Designing a minibinder for a Rhodobacterales monooxygenase family protein

The target is an antibiotic biosynthesis monooxygenase family protein from Rhodobacterales: MTKAAEIVTFRLKPEATPDAFRAAMDTMQPFVDRHGGVISRTLSCDDTGLWTDHILWESLEAAQSLAAQFMEAPETQAARDLIDGPTVEMRHAMVHMQKG

The starting binder is a helical miniprotein of 94 residues: SMEEEAKEALKEAVEKASKVDAEKLSSEEAEAALFILMVYAKMYAYASGDKELKKIADDAQRKFFEGEFEGLSLEEHRRKFKETLEALKKWLSQ

Here is the predicted structure of the unmutated complex.
Amino acid sequence: MTKAAEIVTFRLKPEATPDAFRAAMDTMQPFVDRHGGVISRTLSCDDTGLWTDHILWESLEAAQSLAAQFMEAPETQAARDLIDGPTVEMRHAMVHMQKG
Amino acid sequence: SMEEEAKEALKEAVEKASKVDAEKLSSEEAEAALFILMVYAKMYAYASGDKELKKIADDAQRKFFEGEFEGLSLEEHRRKFKETLEALKKWLSQ
């Protein structure tokens, strides 16, 4: 299976805090777990407030399966409420090397 | 291959969406339908390198994320879905 990277960048709404957002992302975890296929996930934020959610997937099919149910899963609502939607950028790439 | 898998997935998603009566969708259903089209279009645009599809996918992303917020009417949610579906259908028919 070809591994895929998914890289999503975004800013939070003005009223959101990093702690609230991290809690919302934790609330999403059961949904992510039951779909499977995540090799690793790293959530980071730079000093300008730009967040990056970097997901390594076992296959593109796994990423597609989660995406098809994302908007209907109640576990995703809290995170979706805190993200400033117009700032979202989503990219996919083939994994060429993975260490760590 | 990833490109062939992404192409077939997009075709299937457009076929399923074409069978939906958009005038019966709730706001939440229309948002979910647009999200699915957006994701699959972006995945195949990435895999194929097709620039016209990329523009359609980027426009769908803008529509979805600008419309995710409160205050949009039911008709606006339905319109965004329908516009994206028609662009993808036209693109696929070429």

The site includes a helical stretch of the target from Leu60 to Glu72, a turn around its Gly85 and Pro86, and a strand from its Glu89 to Met94. Structures and outcomes alike are computed rather than measured, with each effect coming from a comparison of predicted interfaces. Each trial mutates the incumbent, the best design so far. Target residues are identified as such, and all others belong to the binder.

What does Met2Ile + Met43Tyr do to the starting design? It ranks worse and is dropped. Met2 in helix 1 and Met43 in helix 2 both lie against target Leu60, and Met43 also meets target Ala63, Gln64 and His92. The variant cannot be placed reliably. A branched side chain and a rigid ring may fit here less easily than flexible methionines.

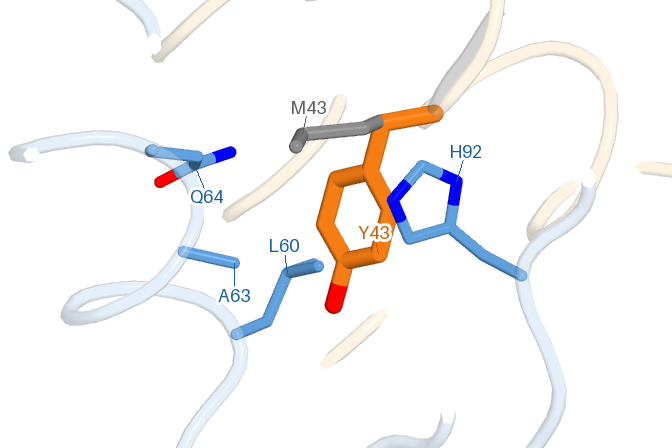
Met43Tyr is overlaid on the earlier pose, with the old side chain gray, the new one orange, and target Leu60, Ala63, Gln64 and His92 blue. These views use one predicted model apiece and draw its polar contacts as dashes; the text counts only contacts that most of the models share.

How does Ala6Ser + Phe35Glu + Phe64Trp fare? It gives a predicted loss. Phe35 in helix 2 rests on target Ala67, Phe70 and Met71, the last shared with Phe64 in helix 3. The new pose is uncertain, but a carboxylate on this nonpolar patch is a plausible cause, since burying a charge strips it of water.

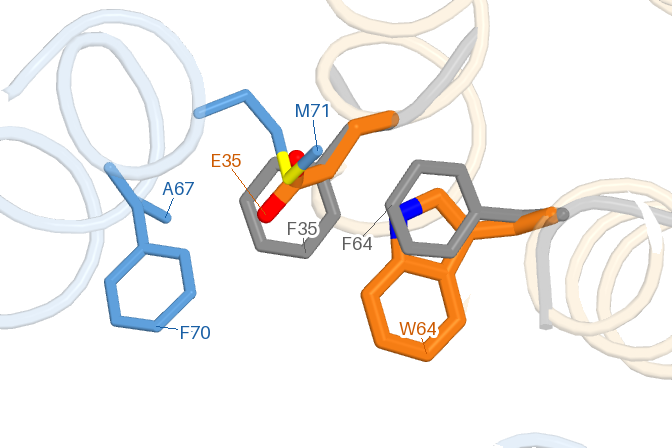
Phe35Glu + Phe64Trp is overlaid on the earlier pose beside target Ala67, Phe70 and Met71.

What follows from Ala32Leu + Phe35Leu, both in helix 2? Predicted binding is about unchanged, so the incumbent stays. The binder shifts: position 32 moves from target Glu72 to Ala68, and Leu35 meets target Gln64, Ala67 and Ala68, leaving the target's Phe70 and Met71. Gln61 gains a hydrogen bond to target Glu89, but Glu31 nears the like charge of target Glu72. The gains and losses appear to cancel.

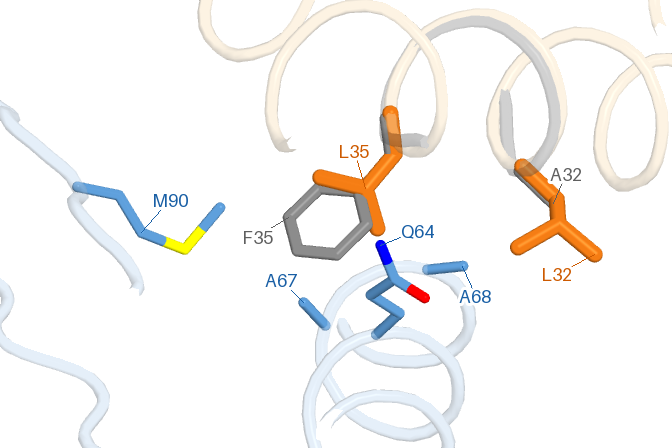
Ala32Leu + Phe35Leu appears with target Gln64, Ala67, Ala68 and Met90, the old binder overlaid on the new pose.

Where does Ala32Phe + Phe64Met + Phe65Met + Glu68Asp rank? It scores below the incumbent. Ala32 sits against target Glu72, where a ring may be too bulky, while the methionines replace aromatic contacts with target Met71, Gly85 and Val88. Without a dependable pose, these explanations cannot be separated.

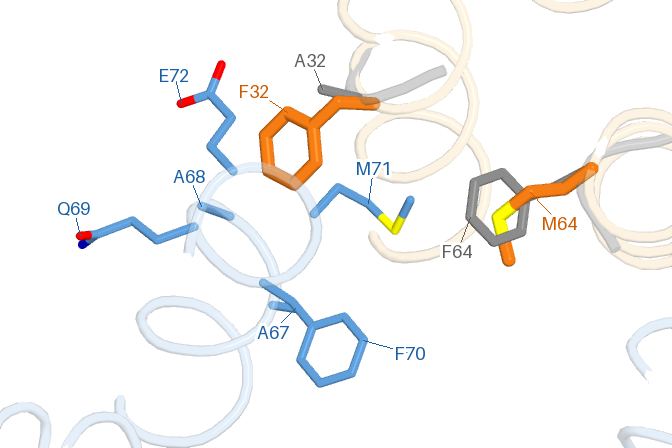
Ala32Phe + Phe64Met is overlaid on the earlier pose along target Ala67 to Glu72.

What happens with Phe64Asp + Phe65Ser + Phe69Lys? Predicted binding is reduced. These rings, in helix 3 and the following loop, cover a surface that includes target Met71, Gly85, Pro86 and Val88. Making them all polar probably gives up too much nonpolar contact, though the variant's placement is unresolved.

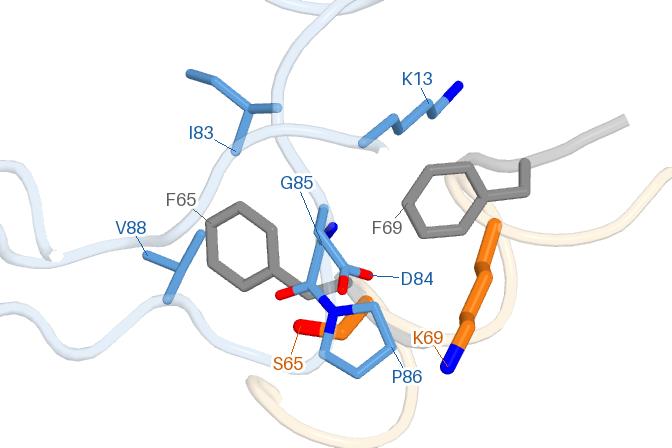
Phe65Ser + Phe69Lys is overlaid on the earlier pose near target Lys13, Gly85, Pro86 and Val88.

How does Ala6Leu + Phe69Glu compare? It ranks better and becomes the incumbent. In helix 1, Ala6 only grazes target Leu60, whereas the longer Leu6 settles against it, a hydrophobic pairing that may explain the gain. Glu69 gives up the ring's contacts with target Lys13 and Asp84 to Pro86, so that ring seems dispensable here.

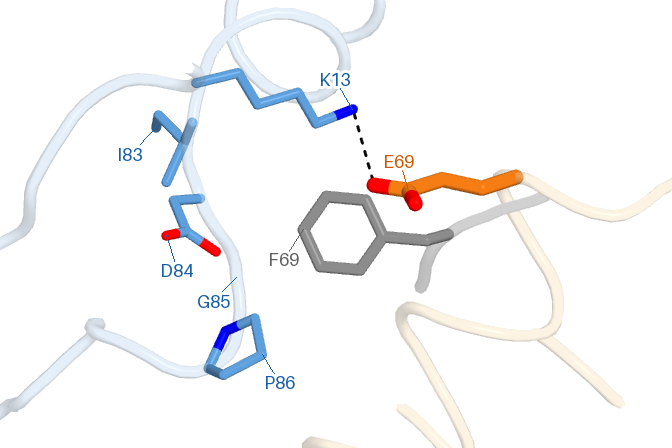
Phe69Glu is shown with target Lys13 and Ile83 to Pro86.

What is the effect of Leu6Glu + Lys42Gln + Tyr46Gln + Gln61Ser? The predicted loss is large, and no trustworthy pose emerges. A charge replaces the leucine beside target Leu60, and helix 2 loses the ring lying against target Arg91. In helix 3, serine is probably too short to reproduce Gln61's hydrogen bonds to the backbone of target Gly85, Pro86 and Val88. Any of these could contribute.

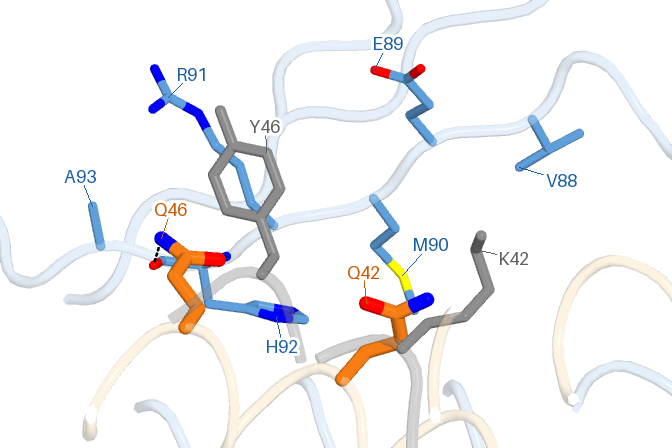
Lys42Gln + Tyr46Gln is shown along target Val88 to Ala93.

What comes of Glu5Tyr + Phe35Leu + Tyr46Asn? The combination is computed to be unfavorable. It removes the rings touching target Phe70 and Arg91 and adds one at the edge of target Leu60. Leu35 has already appeared in a neutral pair, and with the new geometry uncertain, the contacts do not identify a cause.

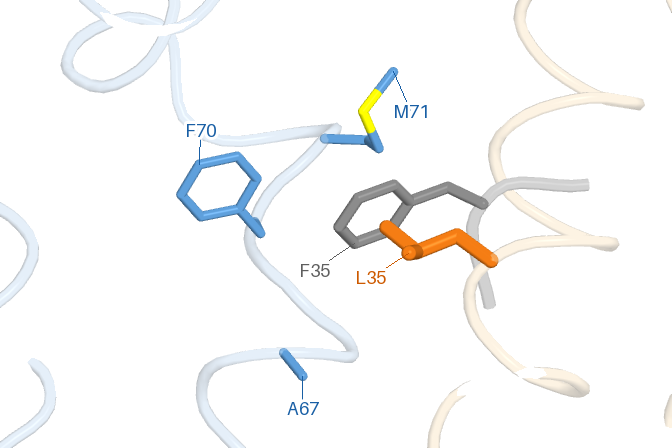
Phe35Leu is drawn beside target Ala67, Phe70 and Met71.

How does Lys42Met + Glu69Pro perform? It ranks about level and is not kept. Like the lysine, Met42 only brushes target Val88 and Met90, and loop position 69 has no lasting contact in either form. Phe65 gains contact with target Pro86 while Glu68 loses a salt bridge to target Arg80, perhaps an even exchange.

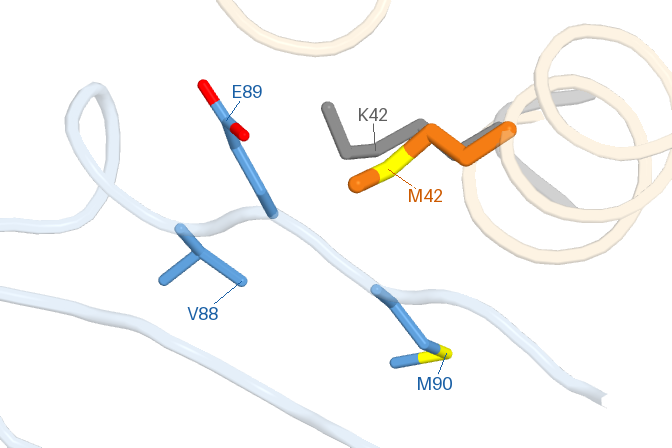
Lys42Met appears beside target Val88, Glu89 and Met90.

What does Ala32Ile + Tyr46Asn do? It gives a predicted gain, and both mutations are carried forward. Ile32 leans on target Glu72, where the incumbent's alanine meets target Met71. Asn46 trades the ring's contact with target Arg91 for a hydrogen bond to the backbone of target Met90, a natural role for a small amide. Lys42 also gains a salt bridge to target Glu89. Asn46 appears in an earlier losing set too, so a group's result is no verdict on each member.

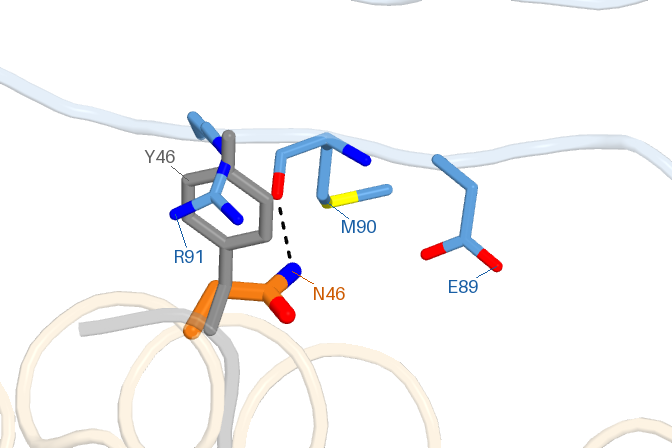
Tyr46Asn is shown with target Glu89, Met90 and Arg91.

Where does Met2Leu + Glu28Ile + Asn46Arg + Lys80His land? It scores far below the incumbent, with no reliable placement. Positions 28 and 80 have no persistent target contact beforehand, while Met2 lies among target Leu60, His92, Ala93 and Met94. Leucine keeps that position nonpolar, so the likelier problem is a long, charged arginine displacing Asn46's backbone hydrogen bond.

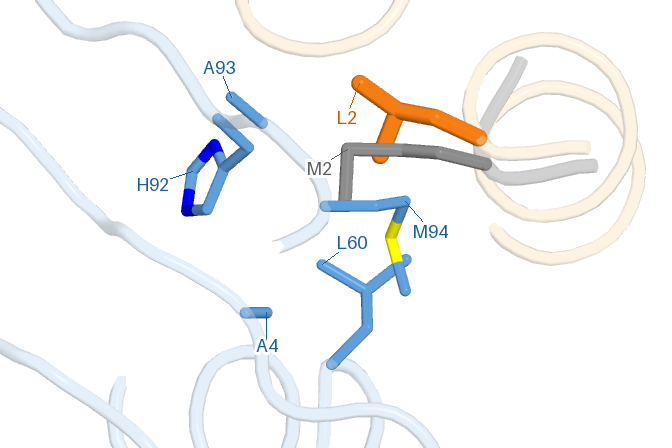
Met2Leu is drawn among target Ala4, Leu60 and His92 to Met94.

What about Ala9Asp + Lys54Glu? Predicted binding is greatly reduced. Lys54 in helix 3 forms a salt bridge with target Glu89, so reversing its charge would be expected to bring repulsion. Asp9 in helix 1 could also crowd target Gln64, which alanine just reaches. The pose is too uncertain to distinguish the two.

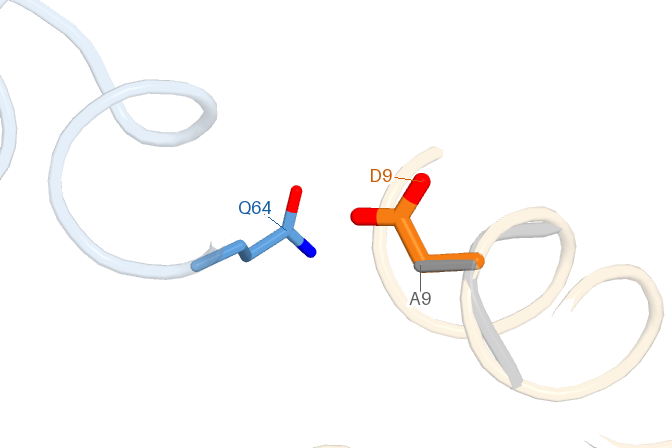
Ala9Asp is overlaid on the earlier pose beside target Gln64.

How does Phe35Val + Tyr40Trp fare? It ranks far worse and has no convincing pose. Valine probably cannot span the surface that Phe35 covers on target Phe70 and Met71, and tryptophan may be too large for Tyr40's place in helix 2, against target Gln64.

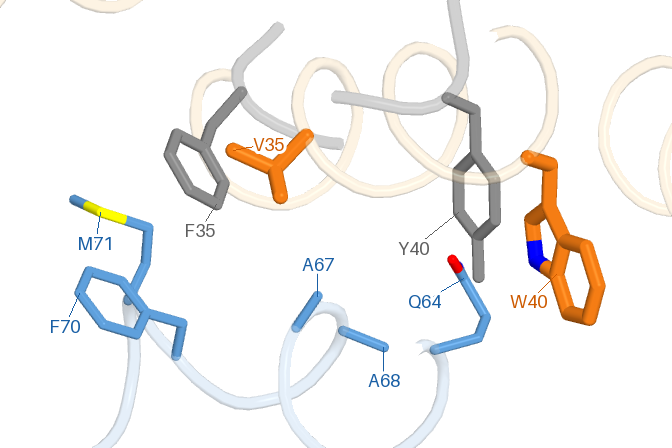
Phe35Val + Tyr40Trp appears with target Gln64, Ala67, Ala68, Phe70 and Met71.

What does Tyr40Phe do alone? Predicted binding is improved, and the mutation is kept. The ring still meets target Gln64 and now reaches target Ala68. Glu31 and Ile32 gain contact with target Met71, although Met43 leaves target Gln64. Only a hydroxyl is removed, which suggests that a wholly nonpolar ring of this size sits better against the target helix.

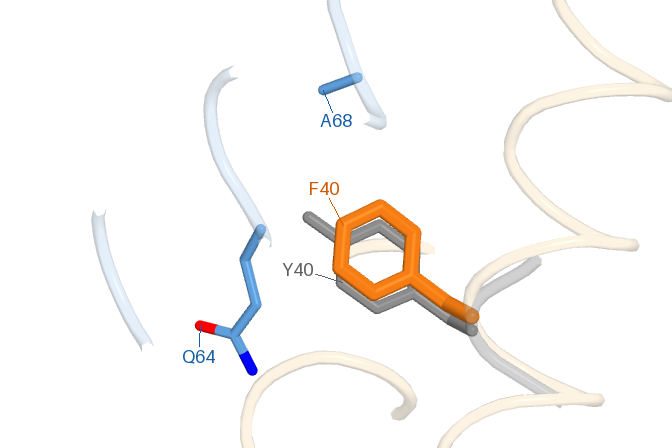
Tyr40Phe is shown beside target Gln64 and Ala68.

What follows from Met2Lys + Phe35Lys + Met43Lys + Gln61Asp? The set is computed to be strongly unfavorable, and its placement is unclear. Lysines replace nonpolar side chains that cover target Leu60, Phe70, Met71, Met90 and His92, where charge is probably costly to bury. Aspartate also lacks the amide with which Gln61 can donate hydrogen bonds to the target backbone.

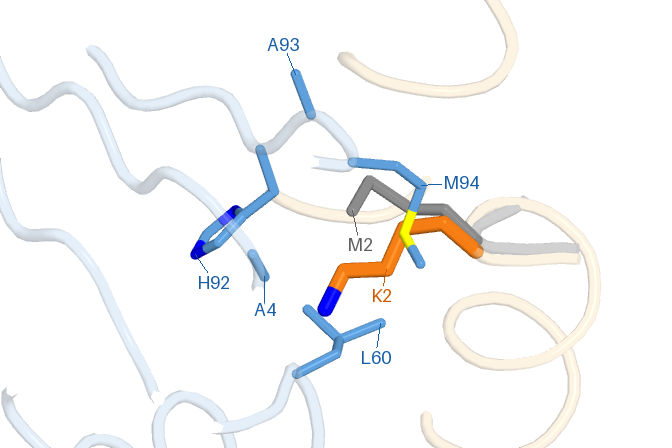
Met2Lys is overlaid on the earlier pose among target Ala4, Leu60 and His92 to Met94.

How does Ile32Arg + Lys42Tyr compare? It scores below the incumbent. Arg32 touches target Met71 and Glu72 as isoleucine does, without forming a salt bridge. Tyr42 loses the lysine's salt bridge to target Glu89 and finds no stable replacement, which is the likeliest source of the loss.

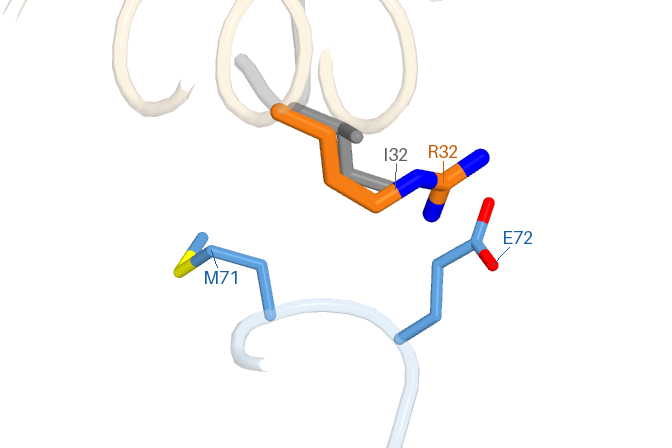
Ile32Arg is drawn with target Met71 and Glu72.

What is the effect of Met2Leu + Ala9Gly + Glu66Gly? It is computed to be favorable and becomes the incumbent. Leu2 keeps contact with target Leu60, His92 and Ala93 but leaves target Met94. Gly9 only skims target Gln64, and loop position 66 remains without a steady partner. Glu5 gains a backbone hydrogen bond to target Gln64, which Leu6 now touches too. Helix 1 may be seating more closely, but no single mutation can be credited.

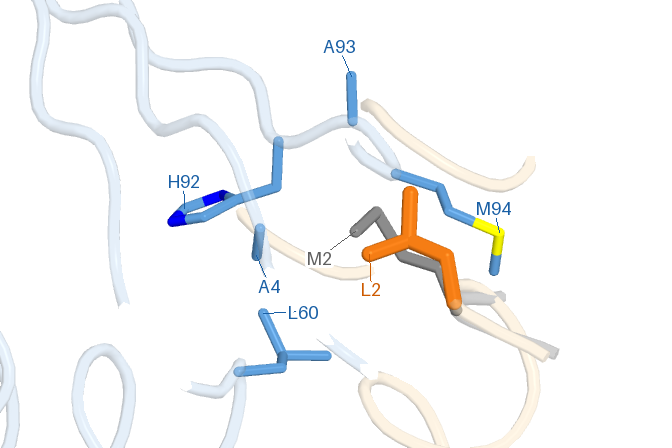
Met2Leu appears with target Ala4, Leu60 and His92 to Met94.

What happens with Glu5Arg + Ile36Val + Lys63Phe + Phe64Leu? It scores above the incumbent and replaces it. Arg5 stays against target Leu60 and adds a salt bridge to target Glu61. Val36 preserves the contact with target Ala68, Phe63 has no steady partner, and Leu64 keeps only a glancing contact with target Met71. Lys42 and Met43 both gain contact with target Met90. The new charge pair is a plausible contributor, though it is not tested alone.

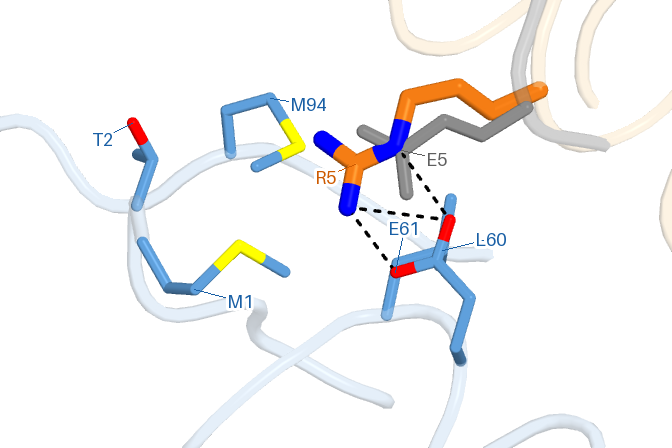
Glu5Arg is shown with target Met1, Thr2, Leu60, Glu61 and Met94.

Where does Phe40Leu + Gln61Ser rank? It ranks far worse and is dropped. Leu40 touches target Gln64 but no longer reaches target Ala68, and Ser61 loses the hydrogen bonds to the backbone of target Gly85, Pro86 and Val88. Lys42 and Asn46 also lose their bonds to target Glu89, suggesting that the shorter side chains loosen the neighboring interface.

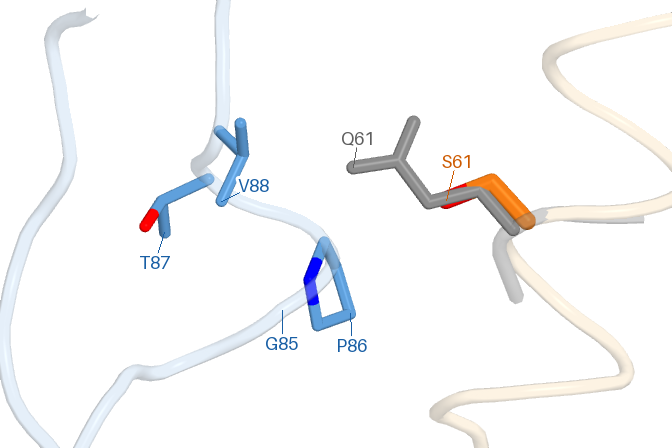
Gln61Ser is drawn beside target Gly85 to Val88.

The best design overall is the one produced by Glu5Arg + Ile36Val + Lys63Phe + Phe64Leu: SLEERLKEGLKEAVEKASKVDAEKLSSEEAEIALFVLMVFAKMYANASGDKELKKIADDAQRFLFGGEEEGLSLEEHRRKFKETLEALKKWLSQ

It also carries Met2Leu + Ala6Leu + Ala9Gly + Ala32Ile + Tyr40Phe + Tyr46Asn + Glu66Gly + Phe69Glu. It ranks far better than the start, and its interface is predicted with confidence.

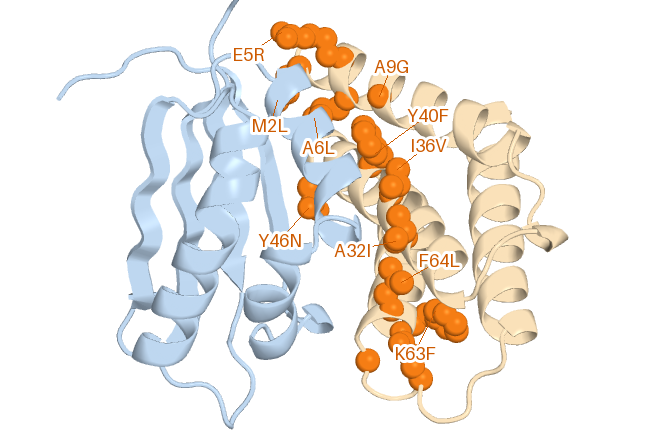
The whole final complex shows the target in pale blue and the binder in pale orange, with side chains that differ from the start as orange spheres.

Along the target's helical stretch, the predictions favor a mostly nonpolar binder face. Leu2 and Leu6 gather around target Leu60, Phe35 covers target Phe70 and Met71, and Phe40 spans target Gln64 and Ala68. Aliphatic side chains at 32, 36 and 39 fill in around the rings, and Met43 reaches across to target Met90 and His92. Only the preference for phenylalanine over tyrosine at 40 is isolated by a single mutation, so the rest is inferred from combinations and contacts.

At the target's turn and strand, the predictions favor polar groups of suitable length: glutamine at 61 and asparagine at 46 for backbone hydrogen bonds, with Phe65 lying over target Gly85 and Pro86. They also favor positive charges facing acidic side chains, with Lys42 and Lys54 at target Glu89 and Arg5 at target Glu61.

The predictions disfavor combinations that put charge at the nonpolar positions 2, 6, 35 or 43, shorten Gln61, break the salt bridges to target Glu89, or make positions 64 and 65 both polar. The starting rings at 46, 64 and 69 can be replaced without a net predicted loss in suitable combinations, so a side chain's fit to its patch appears to matter more than its bulk.